# An antibody Fv against a plasmid stabilization protein

The surface this antibody covers is made of a loop rich in acidic and aromatic residues, a neighbouring stretch of strand, and the end of the chain. It belongs to a plasmid stabilization system protein from Pseudomonadota.

Target: MPRIIITEGATQGLERCRLFLAEKSPLAAARAARAIAQQFELLETEPEIGRPWEEFPQLRELLIPFGDSGFVALYRYEPNDNALYVLAFRHQKEAGY

Starting Fv: VH: EVQLVQSGAEVKKPGSSVKVSCKASGGNFNNYVYSWVRQAPGQGLEWMGVILPLLDLTNYAQKFQGRVTITADESTSTAYMELSSLRSEDTAVYYCARRLELIGLYDSWGQGTLVTVSS VL: NFMLTQPHSVSESPGKTVTISCTRSSGSIGDSYVQWYQQRPGSAPTTVIYEDSKRPSGVPDRFSGSIDSSSNSASLTISGLKTEDEADYYCQSFDNSLTQYVFGGGTKLTVL

In silico complex, binder last:
Amino acid sequence: MPRIIITEGATQGLERCRLFLAEKSPLAAARAARAIAQQFELLETEPEIGRPWEEFPQLRELLIPFGDSGFVALYRYEPNDNALYVLAFRHQKEAGY
Amino acid sequence: EVQLVQSGAEVKKPGSSVKVSCKASGGNFNNYVYSWVRQAPGQGLEWMGVILPLLDLTNYAQKFQGRVTITADESTSTAYMELSSLRSEDTAVYYCARRLELIGLYDSWGQGTLVTVSS
Amino acid sequence: NFMLTQPHSVSESPGKTVTISCTRSSGSIGDSYVQWYQQRPGSAPTTVIYEDSKRPSGVPDRFSGSIDSSSNSASLTISGLKTEDEADYYCQSFDNSLTQYVFGGGTKLTVL
Repeated sequence: MPRIIITEGATQGLERCRLFLAEKSPLAAARAARAIAQQFELLETEPEIGRPWEEFPQLRELLIPFGDSGFVALYRYEPNDNALYVLAFRHQKEAGY
Repeated sequence: EVQLVQSGAEVKKPGSSVKVSCKASGGNFNNYVYSWVRQAPGQGLEWMGVILPLLDLTNYAQKFQGRVTITADESTSTAYMELSSLRSEDTAVYYCARRLELIGLYDSWGQGTLVTVSS
Repeated sequence: NFMLTQPHSVSESPGKTVTISCTRSSGSIGDSYVQWYQQRPGSAPTTVIYEDSKRPSGVPDRFSGSIDSSSNSASLTISGLKTEDEADYYCQSFDNSLTQYVFGGGTKLTVL
């Protein structure tokens, strides 16, 4: 099973999402954190579950459902390194990463 | 509203290079995908390549590999396409486009830049 | 790799329905999503269909896209034709083996 490595870009996206939710509801922010952690654990067992990008097939996106919407994690799976790098993170309704 | 504004028309000699700019306004420039498409006079559309500025990743159509370079400058919110070793058949309108969704939707296009290659 | 073949031109009267075909030469049309672009003279292209059949915001529902696996083709259908629909139309799909987009040759729609 690959190690899940959260890069600086993904950390910034995760923090942005946490602050946005916490401003509206600290309880919602906590529930979102659990949903995200559960989906990152899924990547350990199913590292290729994310939808590959056509233009950059080394990149994949994982949709993380939450409420009426969700989050998107951009990641790269490196089987030769036994590692998976989460490169960016956003709320589904954000424009881009 | 996002708007893509391209640099002006250029006239170039064979063997030279051209660099076309595409400035984005609005939104977070670094987080979108930008493609370049060209159209020779009276001809169809031809895909040249793409950049993801966030990761500085590029992908070029096989036809242009070795002659095209696509770059991005976050500080000016500008994508660039440079085509070298110009020939008369490179005379075309060059478009940049931004992809709204990860697959298939280019929701904004630049106005186009005419590049004429003649001696 | 593959080519996308479109008719060179089609014409039809206002109020009628037209269908523009886009046939994939090798591999399956279903292997990648198909987009359709409209280009009026002197203008940049705009997207009218993406992901086979979805319409961007602002595109009228009289524009529709479909896939026919048996003929290995995609189709753009425009009902209730208006004179402003007179344009060139291009299909586009993705070639996974070359990791690049492919455009069809384009179809000139004349509304008479």

All structures and binding effects described here come from computation, not laboratory measurement. Binder residues carry VH or VL and are numbered sequentially along each chain; residues without a chain label are the target's. Each round mutates the baseline, the best design so far.

## Round 1

VH V50E, L52Y and L55Y with VL Y101F sharply lower predicted affinity. The three original VH side chains meet W53, E55, F56, L59 and L87, a mostly nonpolar patch. No reliable complex emerges, but a new acid beside E55 and bulkier rings could plausibly disrupt the fit.

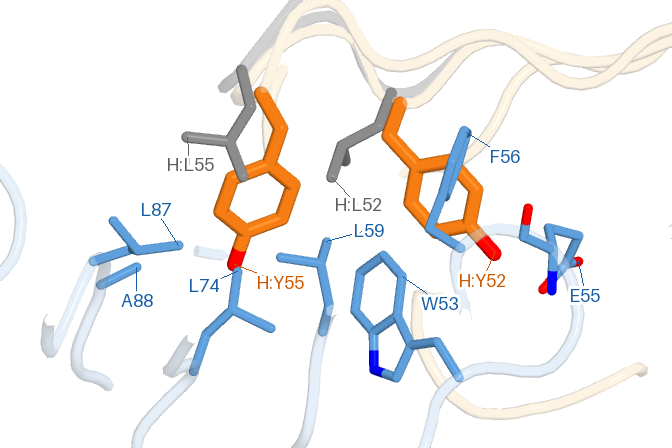
VH L55Y and L52Y are laid onto the earlier pose near W53, F56 and L87, with old side chains gray, new ones orange and target residues blue. In every panel, a dashed line is a polar contact in that particular model; the description keeps to bonds found in a majority of the models.

## Round 2

Under VH I51T, L57K and Y106F with VL Y101H, predicted affinity moves downward. VH K57 keeps F56 but loses L59, perhaps because lysine suits that nonpolar surface less well. VL H101 hydrogen-bonds to E55 but not E54, and the other mutations remove only glancing contacts.

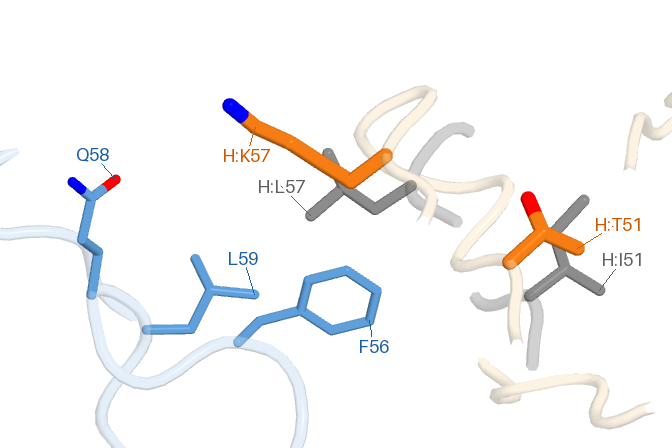
VH L57K and I51T appear with F56, Q58 and L59.

## Round 3

Modelled binding, given VH V50F, L55I, L57Y and T58Y, drops steeply. The original residues lie along E55, F56, L59 and L87. Three added rings may crowd this region, although the variant's placement is too uncertain to show it.

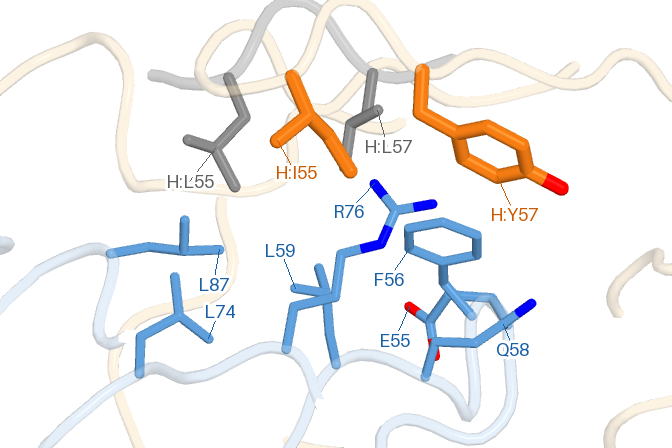
VH L55I and L57Y appear with F56, L59 and L87.

## Round 4

VL F94Y and Y101D greatly lower predicted affinity. Both original rings contact the acidic pair E54 and E55. There is no dependable pose, but repulsion of the new aspartate is a reasonable inference.

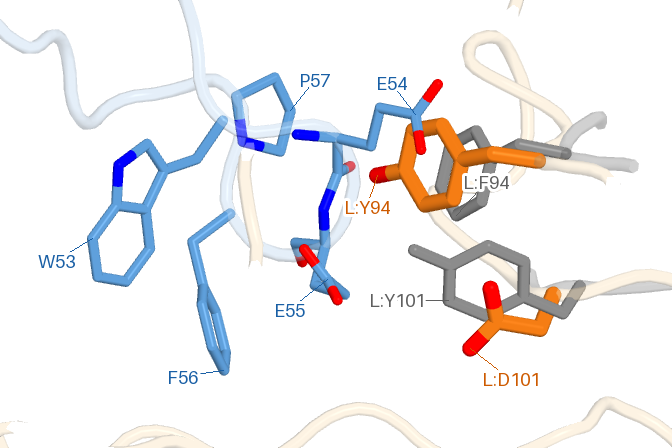
VL F94Y and Y101D are overlaid on the earlier pose beside E54 and E55.

## Round 5

Under VH V50R, I51Y and Y106R with VL F94K, computed affinity moves far downward. Positive charges might seem suited to E54 and E55, yet no convincing complex forms. Arginine may be too large for the place where VH V50 meets E55 and F56.

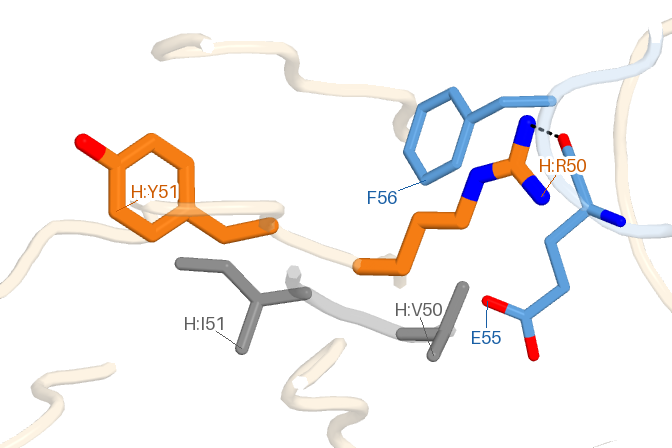
VH V50R and I51Y appear with E55 and F56.

## Round 6

Predicted binding, given VH L57W and VL F94R, drops. The tryptophan keeps F56 and L59 and adds Q58 and R76. The arginine hydrogen-bonds to the E54 backbone but gives up the phenylalanine's contact with E55. These mixed changes do not clearly explain the decline.

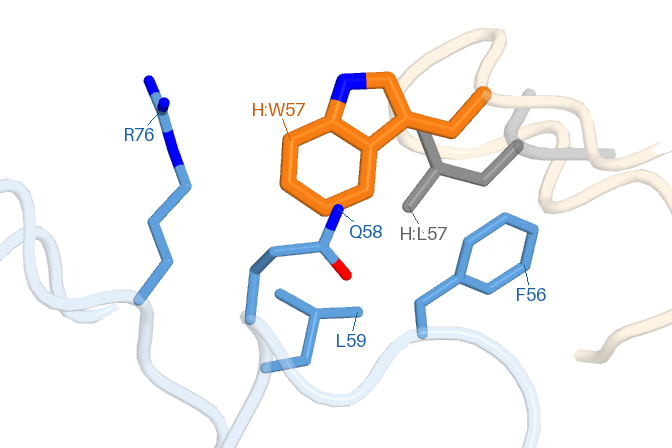
VH L57W appears with F56, Q58, L59 and R76.

## Round 7

VH L52D and L57F with VL S32H and Y101F strongly lower expected affinity. VH L52 rests against W53 and F56, where burying an aspartate would probably be costly. No trustworthy pose is available to confirm this.

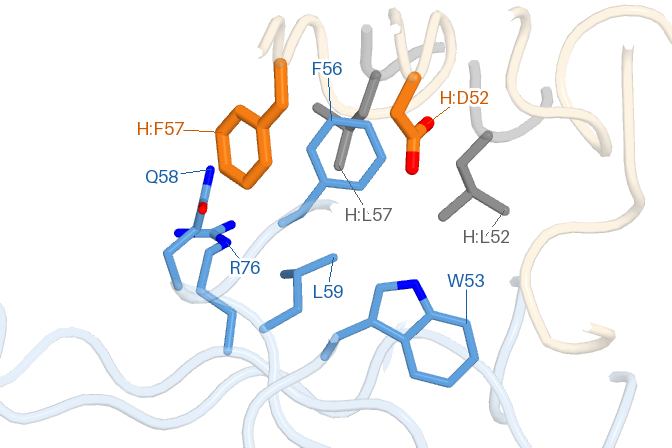
VH L57F and L52D appear with W53, F56 and L59.

## Round 8

Under VH N31E and VL N96R, predicted affinity moves upward, and both join the baseline. VH E31 exchanges the asparagine's contacts with Y97 for salt bridges to R16 and R90. VL R96, at a previously idle position, bridges to E54. Meanwhile VH L102 leaves W53 and E61 for A88 and F89. Complementary charges probably help, though neither mutation is tested alone.

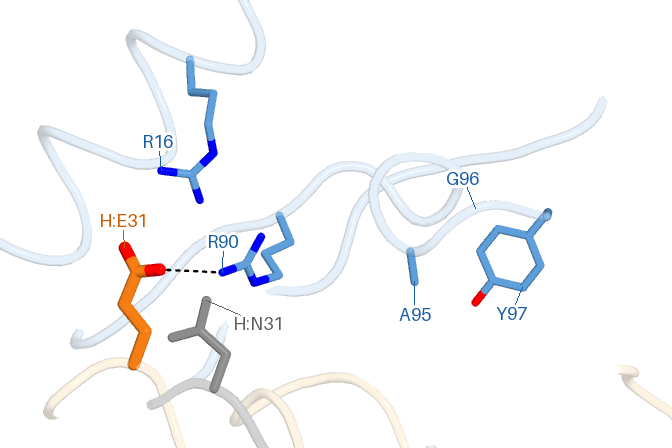
VH N31E appears with R16, R90 and Y97.

## Round 9

Computed binding, given VH L54T, L57G and R99K with VL F94Q, drops sharply. Glycine removes the side chain covering F56 and L59, and glutamine replaces the ring against E54 and E55. Lost packing is a plausible cause, but the bound arrangement is unresolved.

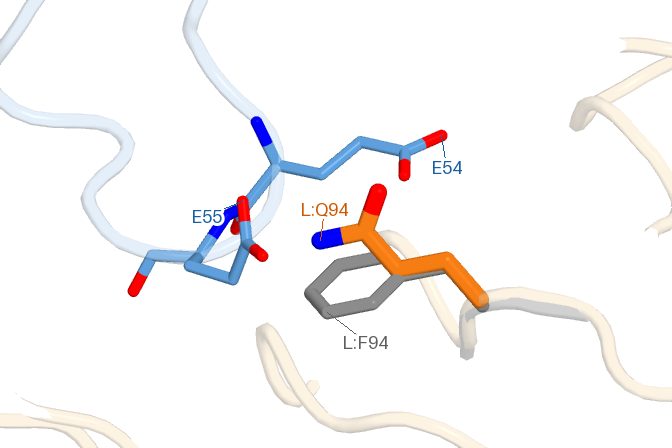
VL F94Q is overlaid on the earlier pose beside E54 and E55.

## Round 10

VH E31W, L57M, L102R and G104N raise predicted affinity, and all are carried forward. The pose shifts. VH W31 trades salt bridges for packing against L74, A88, F89 and R90, a largely nonpolar strand surface that plausibly suits a broad ring. Flexible VH M57 keeps F56 and L59 and adds Q58.

VH R102 leaves the patch that the tryptophan now covers, lies against E61 and Y97, and makes backbone hydrogen bonds with R51 and Y97. VH N104 hydrogen-bonds to E54, where glycine made no lasting contact. The credit belongs to the combination.

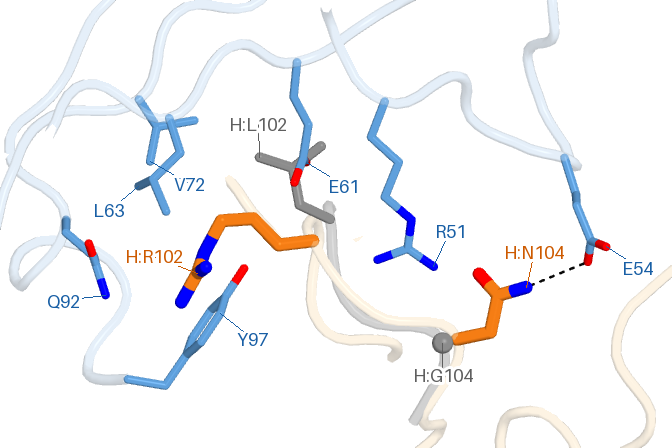
VH L102R and G104N appear with R51, E54, E61 and Y97, the old binder laid onto the new pose.

## Round 11

Under VH E101D and I103V, modelled affinity does not move appreciably, and the baseline stands. The shorter acid loses Y97 but keeps W53 and the salt bridge to R90, which may be enough. VH V103, like the isoleucine, only grazes R51.

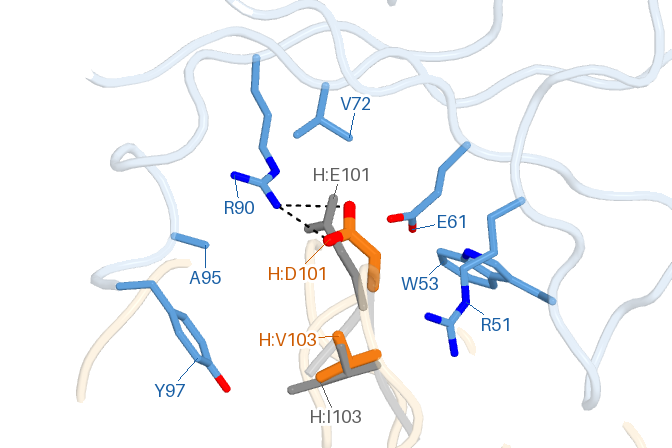
VH E101D and I103V appear with R51, W53, R90 and Y97.

## Round 12

Predicted binding, given VH W31N, M57L and R102L with VL Y33S, drops steeply. VH N31 abandons the strand patch for Y97, VH L57 holds only F56, and VH L102 moves to V72 and R90. VL S33 loses a backbone hydrogen bond with E54. Reduced packing across several sites probably contributes.

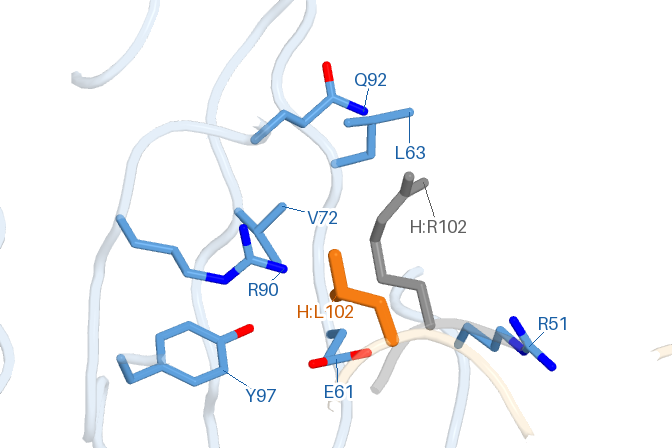
VH R102L appears with R51, E61, V72 and R90.

## Round 13

VH R99K and VL T99V keep predicted affinity near baseline, and neither is adopted here. Lysine preserves the salt bridge to E55, suggesting that either positive side chain serves. The valine settles against P57, which threonine only brushed.

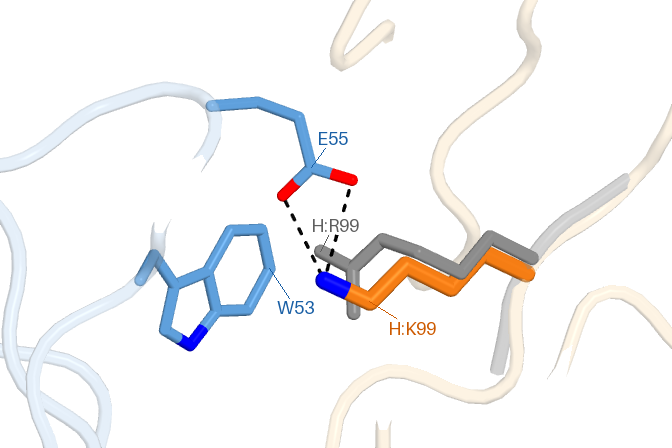
VH R99K appears with W53 and E55.

## Round 14

Under VH L100V, R102H and N104H with VL Y33R, expected affinity moves downward. VH V100 and VH H102 both lose Y97, while VH H104 turns from E54 to R51 and W53. VL R33 loses the bond with E54 and approaches R51, where like charges may repel.

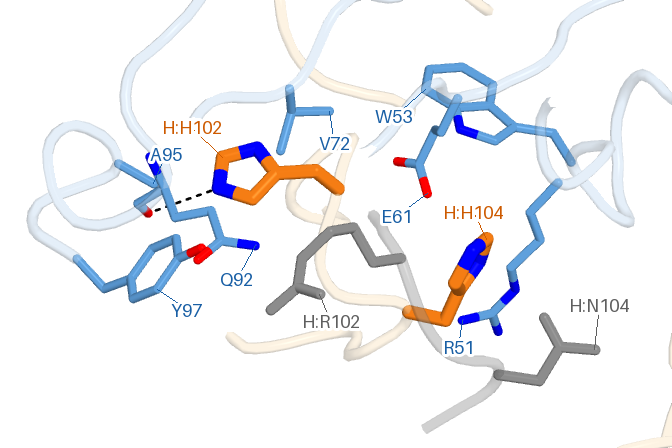
VH R102H and N104H appear with R51, W53, E61 and V72.

## Round 15

Modelled binding, given VH V33A, V50E, L54W and R102P, drops heavily. Alanine shortens a side chain touching W53, glutamate again introduces an acid near E55, and proline constrains a backbone that bonded with R51 and Y97. Without a credible pose, these possible causes remain conjecture.

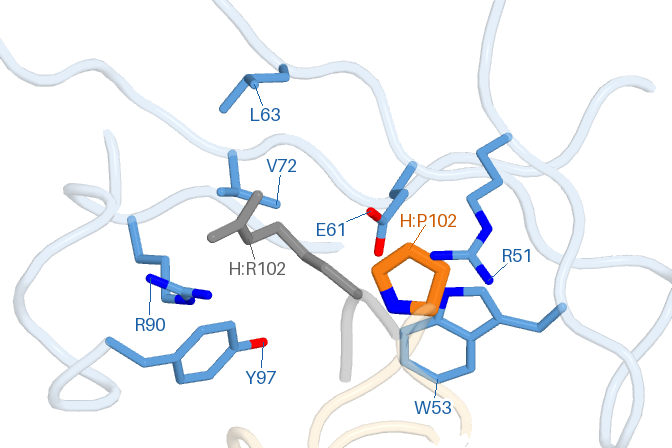
VH R102P is overlaid on the earlier pose near R51, E61 and Y97.

## Round 16

VH R99K and E101D with VL Y33S and Y101N raise predicted affinity, and all enter the baseline. VH K99 retains the E55 salt bridge, while VH D101 keeps W53 but loses Y97 and R90. Both VL replacements surrender their hydrogen bonds to the acidic loop, and VL S32 gains one to E54.

The contacts do not readily explain the gain. Each VH mutation appeared earlier in a level round, which hints at a role for the smaller VL residues or for the combination.

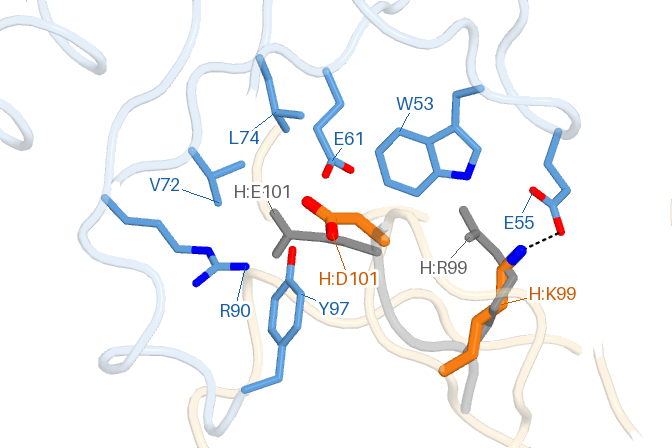
VH E101D and R99K appear with W53, E55, E61 and R90.

## Round 17

Under VH L100A, D101R, R102L and I103V, computed affinity moves far downward. VH A100 no longer reaches A95 or Y97. VH R101 loses W53 and sits beside R90, probably a repulsive pairing. VH L102 removes a like charge near R51, but any benefit appears outweighed.

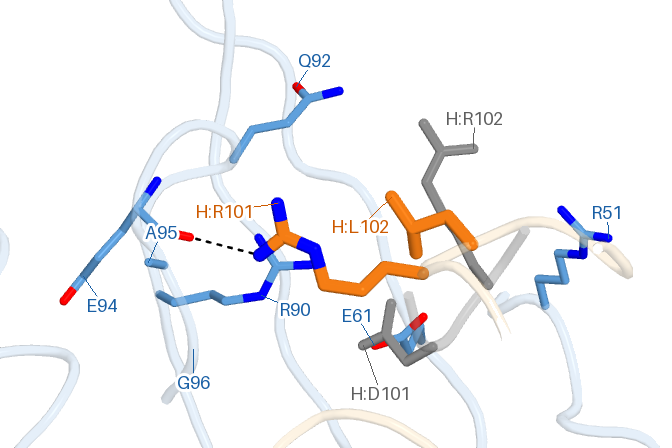
VH R102L and D101R appear with R51, E61 and R90.

## What the target wants

The best design comes from round 16 and is predicted to bind far better than the start. It carries VH N31W, L57M, R99K, E101D, L102R and G104N, with VL Y33S, N96R and Y101N.

Final Fv: VH: EVQLVQSGAEVKKPGSSVKVSCKASGGNFNWYVYSWVRQAPGQGLEWMGVILPLLDMTNYAQKFQGRVTITADESTSTAYMELSSLRSEDTAVYYCARKLDRINLYDSWGQGTLVTVSS VL: NFMLTQPHSVSESPGKTVTISCTRSSGSIGDSSVQWYQQRPGSAPTTVIYEDSKRPSGVPDRFSGSIDSSSNSASLTISGLKTEDEADYYCQSFDRSLTQNVFGGGTKLTVL

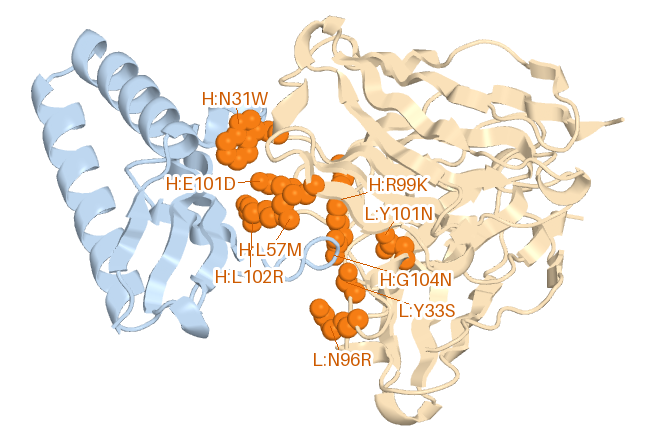
The final complex shows the target in pale blue, the binder in pale orange and side chains that differ from the start as orange spheres.

The predictions favor a hydrophobic centre of modest size: valines at VH 33 and 50, leucines at VH 52 and 55, and methionine at VH 57, together covering W53, F56, L59 and L87. Beside it, they favor tryptophan at VH 31 on the strands, paired with arginine at VH 102 against E61. Leucine at VH 100 covers A95 and Y97, and an acid at VH 101 meets W53.

For the acidic loop, they favor lysine or arginine at VH 99 opposite E55, arginine at VL 96 opposite E54, and phenylalanine at VL 94 against both. The tyrosines at VL 33 and 101 are dispensable in the final setting.

They disfavor designs with charge or aromatic bulk at VH 50, 52 or 57, a replaced VL F94, a shortened VH L100, or arginine at VH 101. Because every round combines mutations, these preferences are firmer for the combinations than for any single residue.